Researcher: The target is a bacterial RNA-directed DNA polymerase, or one domain of it: MSIYLKEIDSWMRRRIRMIYWKRWKLVRTKYRNLQKLGINKRKAWEWANTRKSYWHTANSFILSRTLTNERLKRYGYISALDYYNSINL

The starting minibinder is: MSLKEMKRLARKLVRDLFAIEKDLLALLAAADAAGDDDEEKIDRQFVRLARRRFQRLVRRNKAAFDAPVSEAEGRRIFNEAFNAGLKEKANQ

Predicted structure:
């Protein structure tokens, strides 16, 4: 029961971050946004040009930096688990 | 509740989950098409839409979340449904 909610919350947070990565279609757009998030020029350029398998295994840092948990909370994100508990009591 | 019904509910839940992803991508595509570059506004709109869709998903799938399954069996059923949903999506 609660395991479904925890898995869904974890999956969707990661999916939201990956969706932002896909939104930045151009290499230059990725580069600019990575620099805004504090990645140095060399790494930002290197990561913006990542096109293949490296994305799946090495890019958790990019995912965590593009839309932080703090930003999600600031815009009113409530976990599916917390919401379910709020309507069931 | 039968195992068959629990599997059906899990498949519905997974389909609803993937529909949320589709809606979020559509929002970002619309912002790109309009030339909107106010990233803070877009992030706020995106997170608010995600919140609304997640809350709707919880309400629409309450039967799946209320199902009386052990943690281990529930994880197995969900993972099976999730993998089936991924295969469905890949074939589209």
């Amino acid at each position: 029961m609660s395991i479904y909610l925890k898995e869904i919350d974890s999956w969707m947070r990661r999916r939201i971050r990956m969706i932002y990565w896909k939104r930045w279609k151009l290499v230059r757009t990725k580069y600019r946004n990575l620099q805004k998030l504090g990645i140095n020029k060399r790494k930002a350029w290197e990561w913006a040009n990542t096109r293949k398998s490296y994305w799946h295994t090495a890019n958790s840092f990019i995912l965590s930096r593009t839309l932080t948990n703090e930003r999600l909370k600031r815009y009113g994100y409530i976990s599916a688990l917390d919401y379910y508990n709020s309507i069931n009591l | 509740m039968s195992l068959k019904e629990m599997k059906r509910l899990a498949r519905k839940l997974v389909r609803d989950l993937f529909a949320i992803e589709k809606d979020l991508l559509a929002l970002l595509a619309a912002a790109d098409a309009a030339g909107d570059d106010d990233e803070e506004k877009i992030d706020r709109q995106f997170v608010r839409l995600a919140r609304r869709r997640f809350q709707r998903l919880v309400r629409r799938n309450k039967a799946a979340f209320d199902a009386p399954v052990s943690e281990a069996e529930g994880r197995r059923i969900f993972n099976e449904a999730f993998n089936a949903g991924l295969k469905e999506k890949a074939n589209q």

Where do they meet?

Modeller: The binder's three helices cover a largely helical, hydrophobic target surface running from Tyr4 and Ile8 through Trp11 and Met12 to Ile19 and Tyr20. Target Tyr75, Tyr83 and Tyr84 lie alongside, and Arg15 and Arg23 add charge. All structures and binding effects here are computed predictions, with no laboratory measurement behind them.

Researcher: In binder helix 3, Phe78 rests against target Tyr4 and Ile8. What does p.Phe78Glu do?

Modeller: Predicted binding is weaker, and no reliable pose emerges. Burying a carboxylate in that nonpolar patch is probably costly.

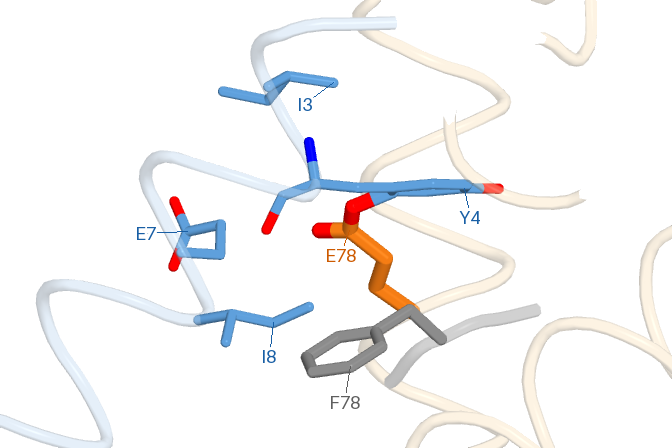
The swap p.Phe78Glu, with the old side chain gray, the new one orange and target residues, including Tyr4 and Ile8, blue. In every panel, a dashed line is a polar contact in that particular model; the text goes by what most predictions agree on, which may be fewer bonds.

Researcher: And p.Phe65Ile, in helix 2, where the ring contacts target Tyr4, Leu5, Ile8 and Tyr84?

Modeller: Predicted binding is about the same. Isoleucine retains Leu5 and Tyr84 and adds a backbone hydrogen bond with target Ser2. Binder Leu57 reaches Ile8, perhaps compensating.

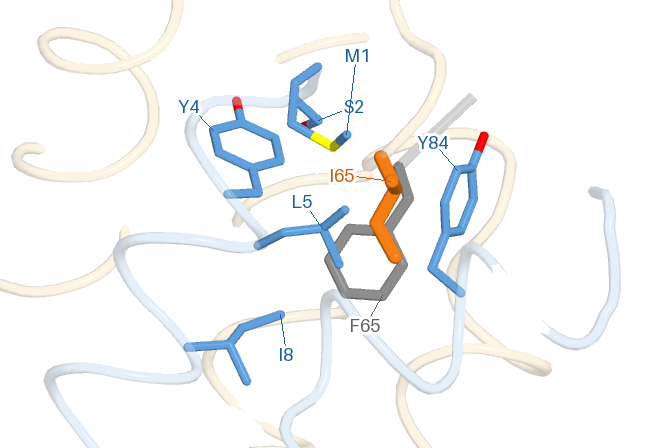
p.Phe65Ile beside target Tyr4, Leu5, Ile8 and Tyr84.

Researcher: Neighbouring Asp66 hydrogen-bonds to target Tyr84. What about p.Asp66Glu?

Modeller: Little changes in predicted binding. The longer acid makes the same bond.

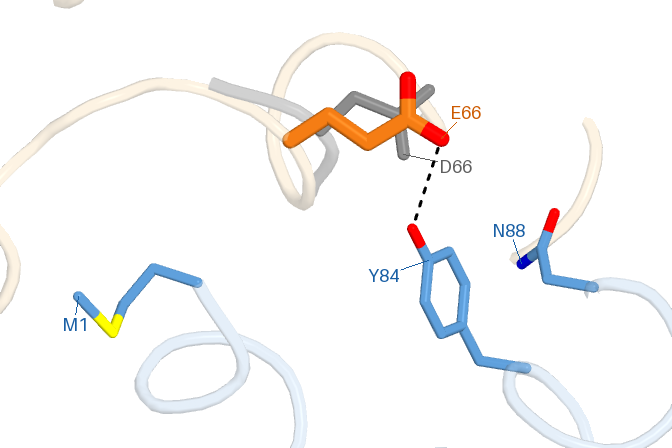
p.Asp66Glu near target Tyr84 and Asn88.

Researcher: How does p.Phe82Ile fare, where helix 3 leans on target Trp11?

Modeller: Predicted binding holds level. Isoleucine still meets Trp11, so a ring seems optional.

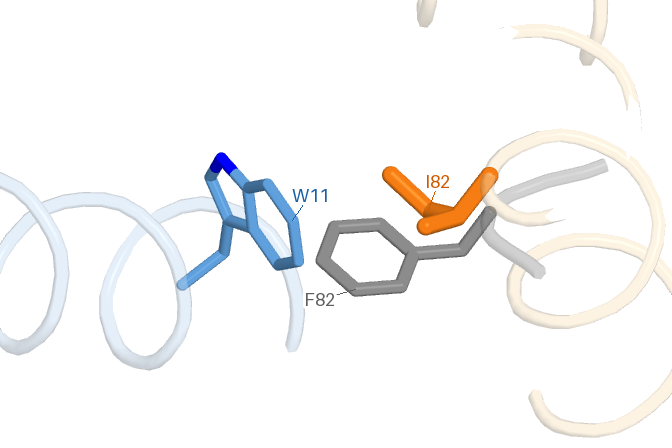
p.Phe82Ile with target Trp11.

Researcher: Back at the ring between target Tyr4, Leu5, Ile8 and Tyr84, what about p.Phe65Trp?

Modeller: Predicted binding is similar. Tryptophan keeps those partners, and its extra bulk finds no new ones.

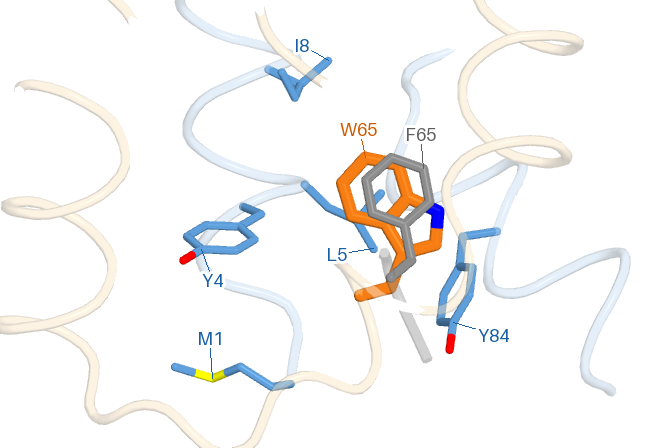
p.Phe65Trp among target Tyr4, Leu5, Ile8 and Tyr84.

Researcher: Midway along helix 2, Phe54 touches target Ile8, Met12 and Tyr77. What follows from p.Phe54Leu?

Modeller: Predicted binding is much stronger, and this design becomes the incumbent, the base for later swaps. Leucine keeps Met12 and Tyr77 and trades Ile8 for target Ala80. Binder Glu21 also gains target Trp11, and binder Val47 gains target Gly76. The smaller side chain may let the helices settle more snugly.

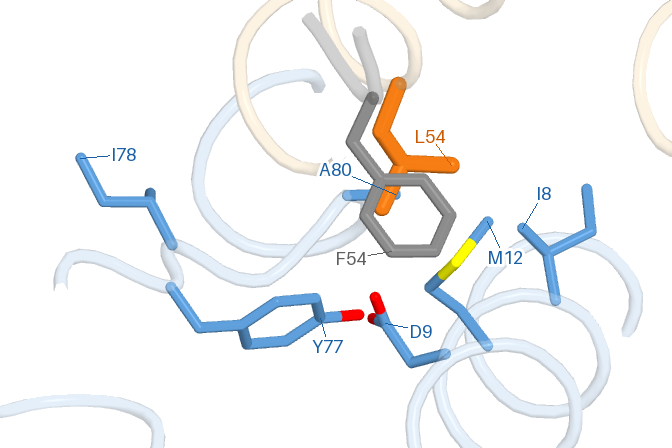
p.Phe54Leu among target Ile8, Met12, Tyr77 and Ala80.

Researcher: Take p.Phe46Ser, p.Val58Met and p.Gly74Val together. In helix 2, Phe46 covers target Ile16, Ile19 and Tyr20, while Val58 meets target Ala80, Tyr83 and Tyr84. Gly74, in helix 3, grazes target Tyr4.

Modeller: Predicted binding is much weaker. Serine has no stable contact, methionine keeps its predecessor's partners, and the new valine meets target Ile3 and Tyr4. Losing the ring's hydrophobic cover is a plausible cause, though that swap is not isolated.

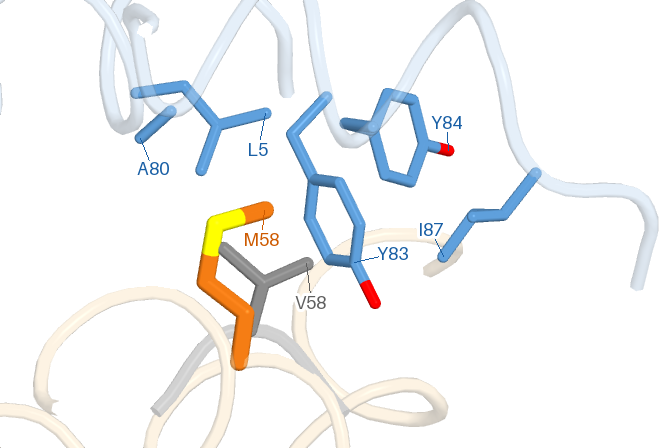
p.Val58Met near target Ala80, Tyr83 and Tyr84.

Researcher: What about p.Phe46Leu, p.Arg51Leu and p.Ala64Tyr, all in helix 2? Besides that same ring, they replace an arginine that bonds to target Gly76's backbone and touches Ile78, and an alanine skimming target Met1 and Tyr4.

Modeller: This design is predicted to bind more weakly. Leu46 keeps target Ile16 and Tyr20 but loses Ile19. Leu51 meets target Tyr77 and Ile78 without the hydrogen bond, and Tyr64 rests on Met1. Either loss could matter, as could binder Glu21's lost packing against target Trp11 and Arg15.

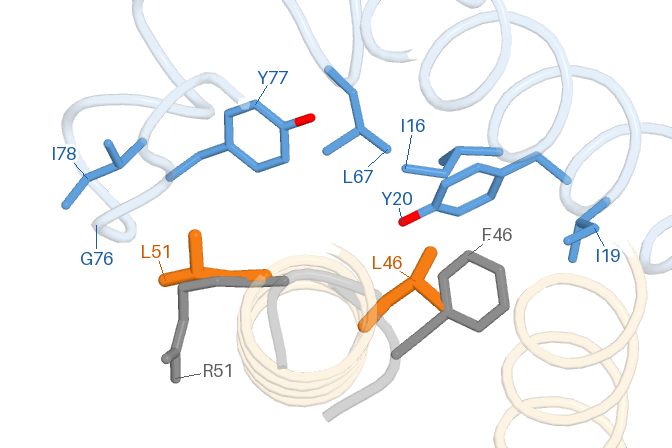
p.Phe46Leu and p.Arg51Leu with target Ile16, Ile19, Tyr20, Gly76 and Ile78.

Researcher: In helix 1, Leu17 contacts target Ile8 and Trp11. What does p.Leu17Met do?

Modeller: Predicted binding is stronger, making this the incumbent. Methionine has the same partners, while contacts shift elsewhere, with binder Ala50 gaining target Met12 and Ile16. Its flexibility may ease the overall fit.

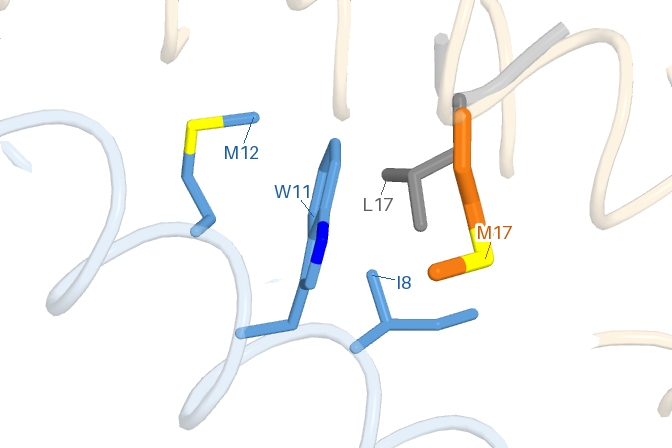
p.Leu17Met beside target Ile8, Trp11 and Met12.

Researcher: And p.Glu71Ile, where helix 3 touches target Ile3?

Modeller: There is no clear change in predicted binding. The Ile3 contact persists, apparently gaining little from a nonpolar partner.

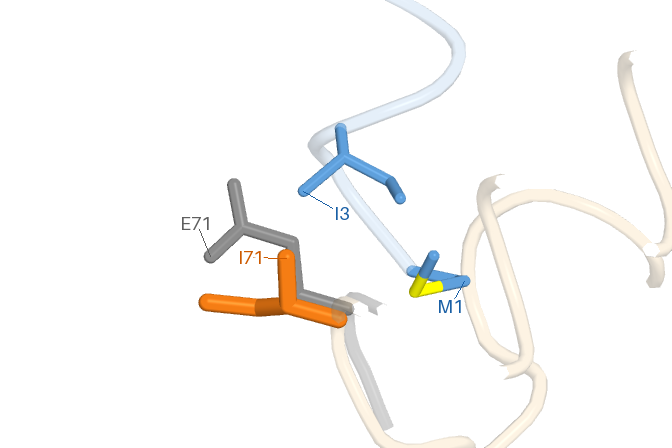
p.Glu71Ile near target Met1 and Ile3.

Researcher: Consider p.Ile42Phe, p.Ala64Leu and p.Phe65Leu in helix 2. Ile42 touches target Arg23, and Ala64 target Tyr4. Phe65 has its earlier partners plus a backbone bond to target Met1.

Modeller: Together they give stronger predicted binding, and all enter the incumbent. Phe42 spans target Tyr20 and Arg23, Leu64 keeps Tyr4, and Leu65 holds target Tyr4, Leu5 and Tyr84. Binder Asp32 gains a salt bridge to Arg23. The broader packing at 42 may help, but the credit cannot be divided.

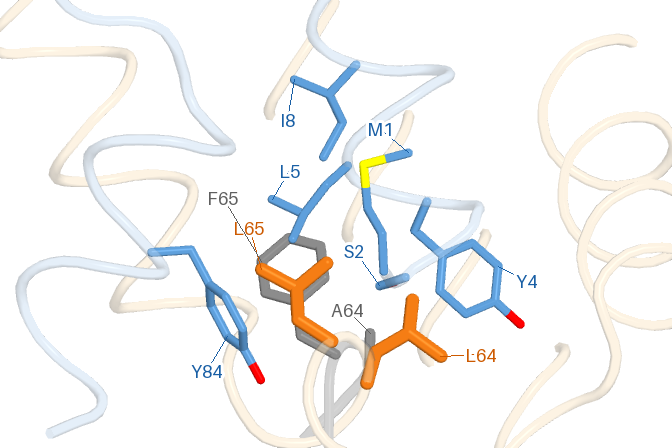
p.Phe65Leu and p.Ala64Leu near target Tyr4, Leu5 and Tyr84.

Researcher: With that ring against target Tyr20 and Arg23, what does p.Phe42Tyr do?

Modeller: Predicted binding weakens. Tyrosine only brushes Arg23, which loses its salt bridges to binder Asp32 and Glu39. The hydroxyl may displace the ring and unsettle that network.

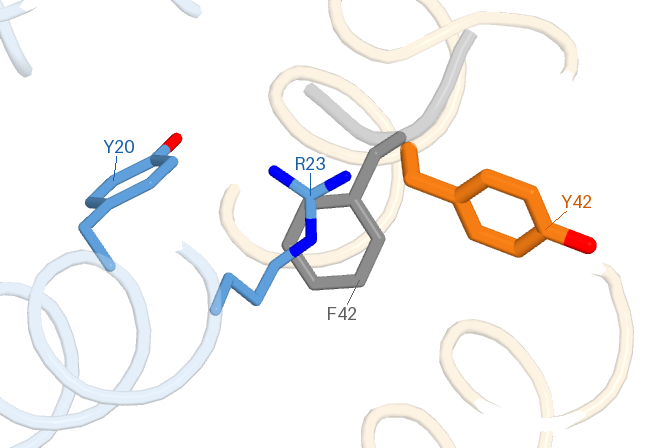
p.Phe42Tyr beside target Tyr20 and Arg23.

Researcher: Suppose p.Phe42Tyr comes with p.Asp43Val and p.Phe78Leu? Binder Asp43 hydrogen-bonds to target Tyr20, touches Tyr75 and pairs with Arg71. Binder Phe78 now contacts target Tyr4 and Glu7.

Modeller: Predicted binding is weaker than the incumbent's. Tyr42 contacts Arg23, Val43 contacts Tyr20 and Tyr75, and both make backbone hydrogen bonds with Tyr20. Leu78 keeps the ring's partners. Target Arg71 loses its bridges to binder residues 43 and 39, which may hurt, although the tyrosine alone could explain the outcome.

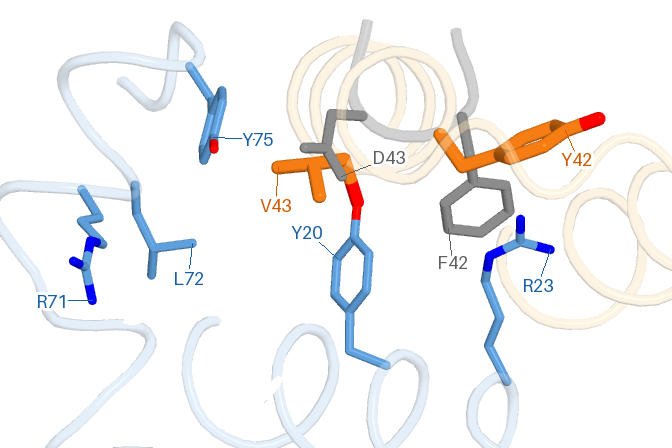
p.Asp43Val and p.Phe42Tyr with target Tyr20, Arg23, Arg71 and Tyr75.

Researcher: What about p.Asp66Leu, at the hydrogen bond to target Tyr84?

Modeller: Predicted binding stays level. Leucine hardly reaches Tyr84, so the bond appears dispensable.

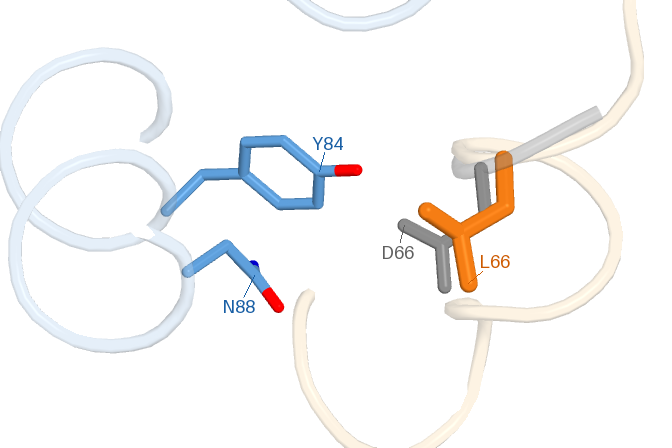
p.Asp66Leu near target Tyr84 and Asn88.

Researcher: In helix 1, how do p.Met6Leu, p.Leu28Trp and p.Ala31Gln fare? Met6 grazes target Tyr4, Leu28 lies against target Ile19, Lys22 and Arg23, and Ala31 skims that arginine.

Modeller: Predicted binding comes out weaker. Leu6 has no lasting contact, while the others keep the same partners. The bridges from binder Asp32 to target Arg23 and binder Glu39 to target Arg71 disappear. Added bulk might disturb them, but no single swap can be blamed.

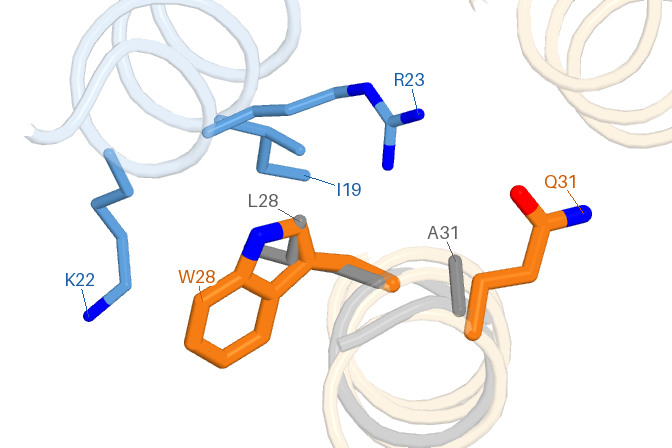
p.Leu28Trp and p.Ala31Gln beside target Ile19, Lys22 and Arg23.

Researcher: And p.Gln55Met, where helix 2 meets target Tyr83?

Modeller: Predicted binding is comparable. Methionine keeps that contact, suggesting either side chain suffices.

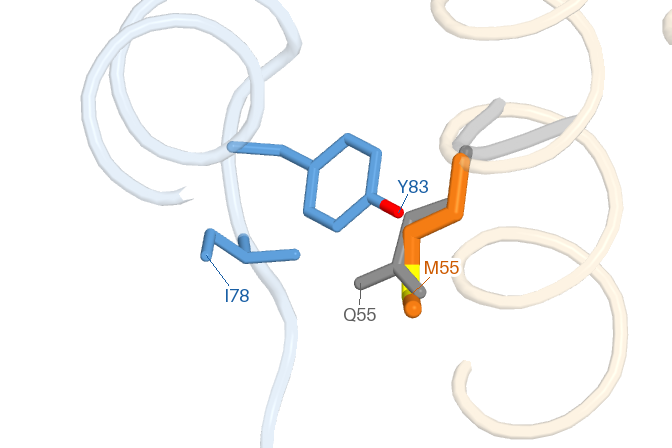
p.Gln55Met near target Ile78 and Tyr83.

Researcher: Asp37, in a binder loop, just reaches target Arg23. What does p.Asp37Glu do?

Modeller: It leaves predicted binding much as it is. Despite the added length, the contact remains marginal.

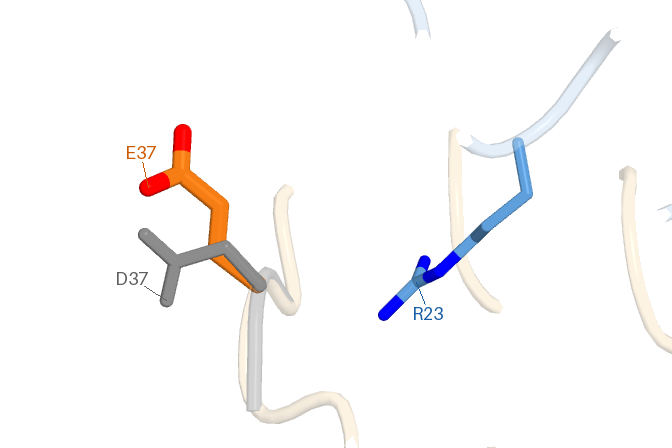
p.Asp37Glu with target Arg23.

Researcher: In the other loop, Val69 rests on target Tyr4. What about p.Val69Ile?

Modeller: Predicted binding is essentially unchanged. Isoleucine only brushes target Ile3 and Tyr4, so this contact probably contributes little.

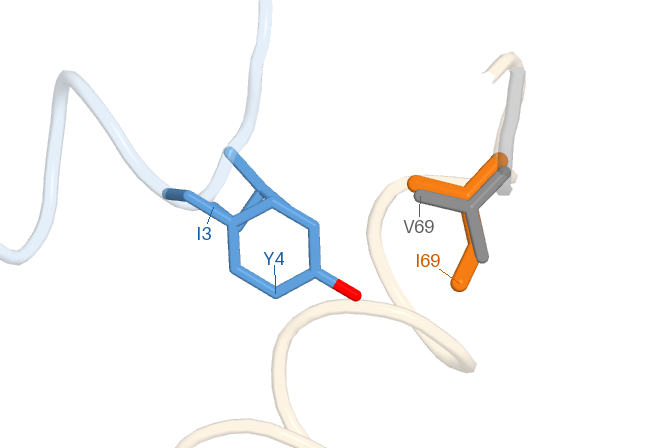
p.Val69Ile near target Ile3 and Tyr4.

Researcher: Which design is best overall?

Modeller: The incumbent carrying p.Leu17Met, p.Ile42Phe, p.Phe54Leu, p.Ala64Leu and p.Phe65Leu, with predicted binding much stronger than at the start: MSLKEMKRLARKLVRDMFAIEKDLLALLAAADAAGDDDEEKFDRQFVRLARRRLQRLVRRNKALLDAPVSEAEGRRIFNEAFNAGLKEKANQ

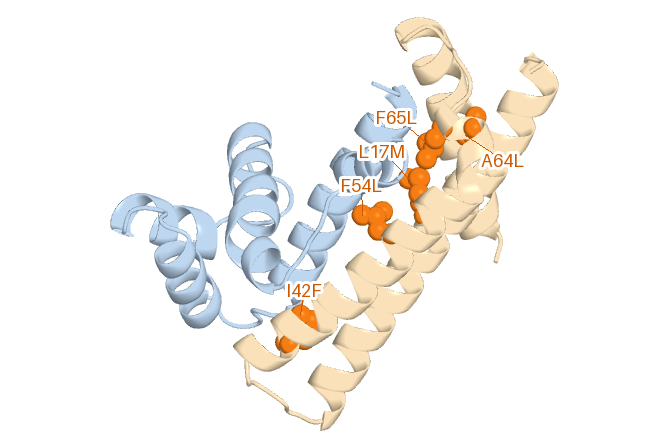
The final complex, with the target pale blue, the binder pale orange and side chains differing from the start as orange spheres.

Researcher: What does this target want from a binder?

Modeller: The predictions favor hydrophobic side chains of fitting size: leucine over phenylalanine at binder position 54, against target Met12, and methionine at 17, against target Trp11. They favor phenylalanine over tyrosine at 42 and a nonpolar residue at 78. Less directly, combined swaps support keeping binder Phe46 over target Ile16, Ile19 and Tyr20, and binder acids at 32, 39 and 43 facing target Arg23 and Arg71.

Binder positions 65 and 82 accept other hydrophobic residues, and 37, 55, 66, 69 and 71 tolerate the swaps tried. The predictions argue against an acid at 78, a hydroxyl on the ring at 42 and, more tentatively, shrinking 46 or crowding 28 and 31.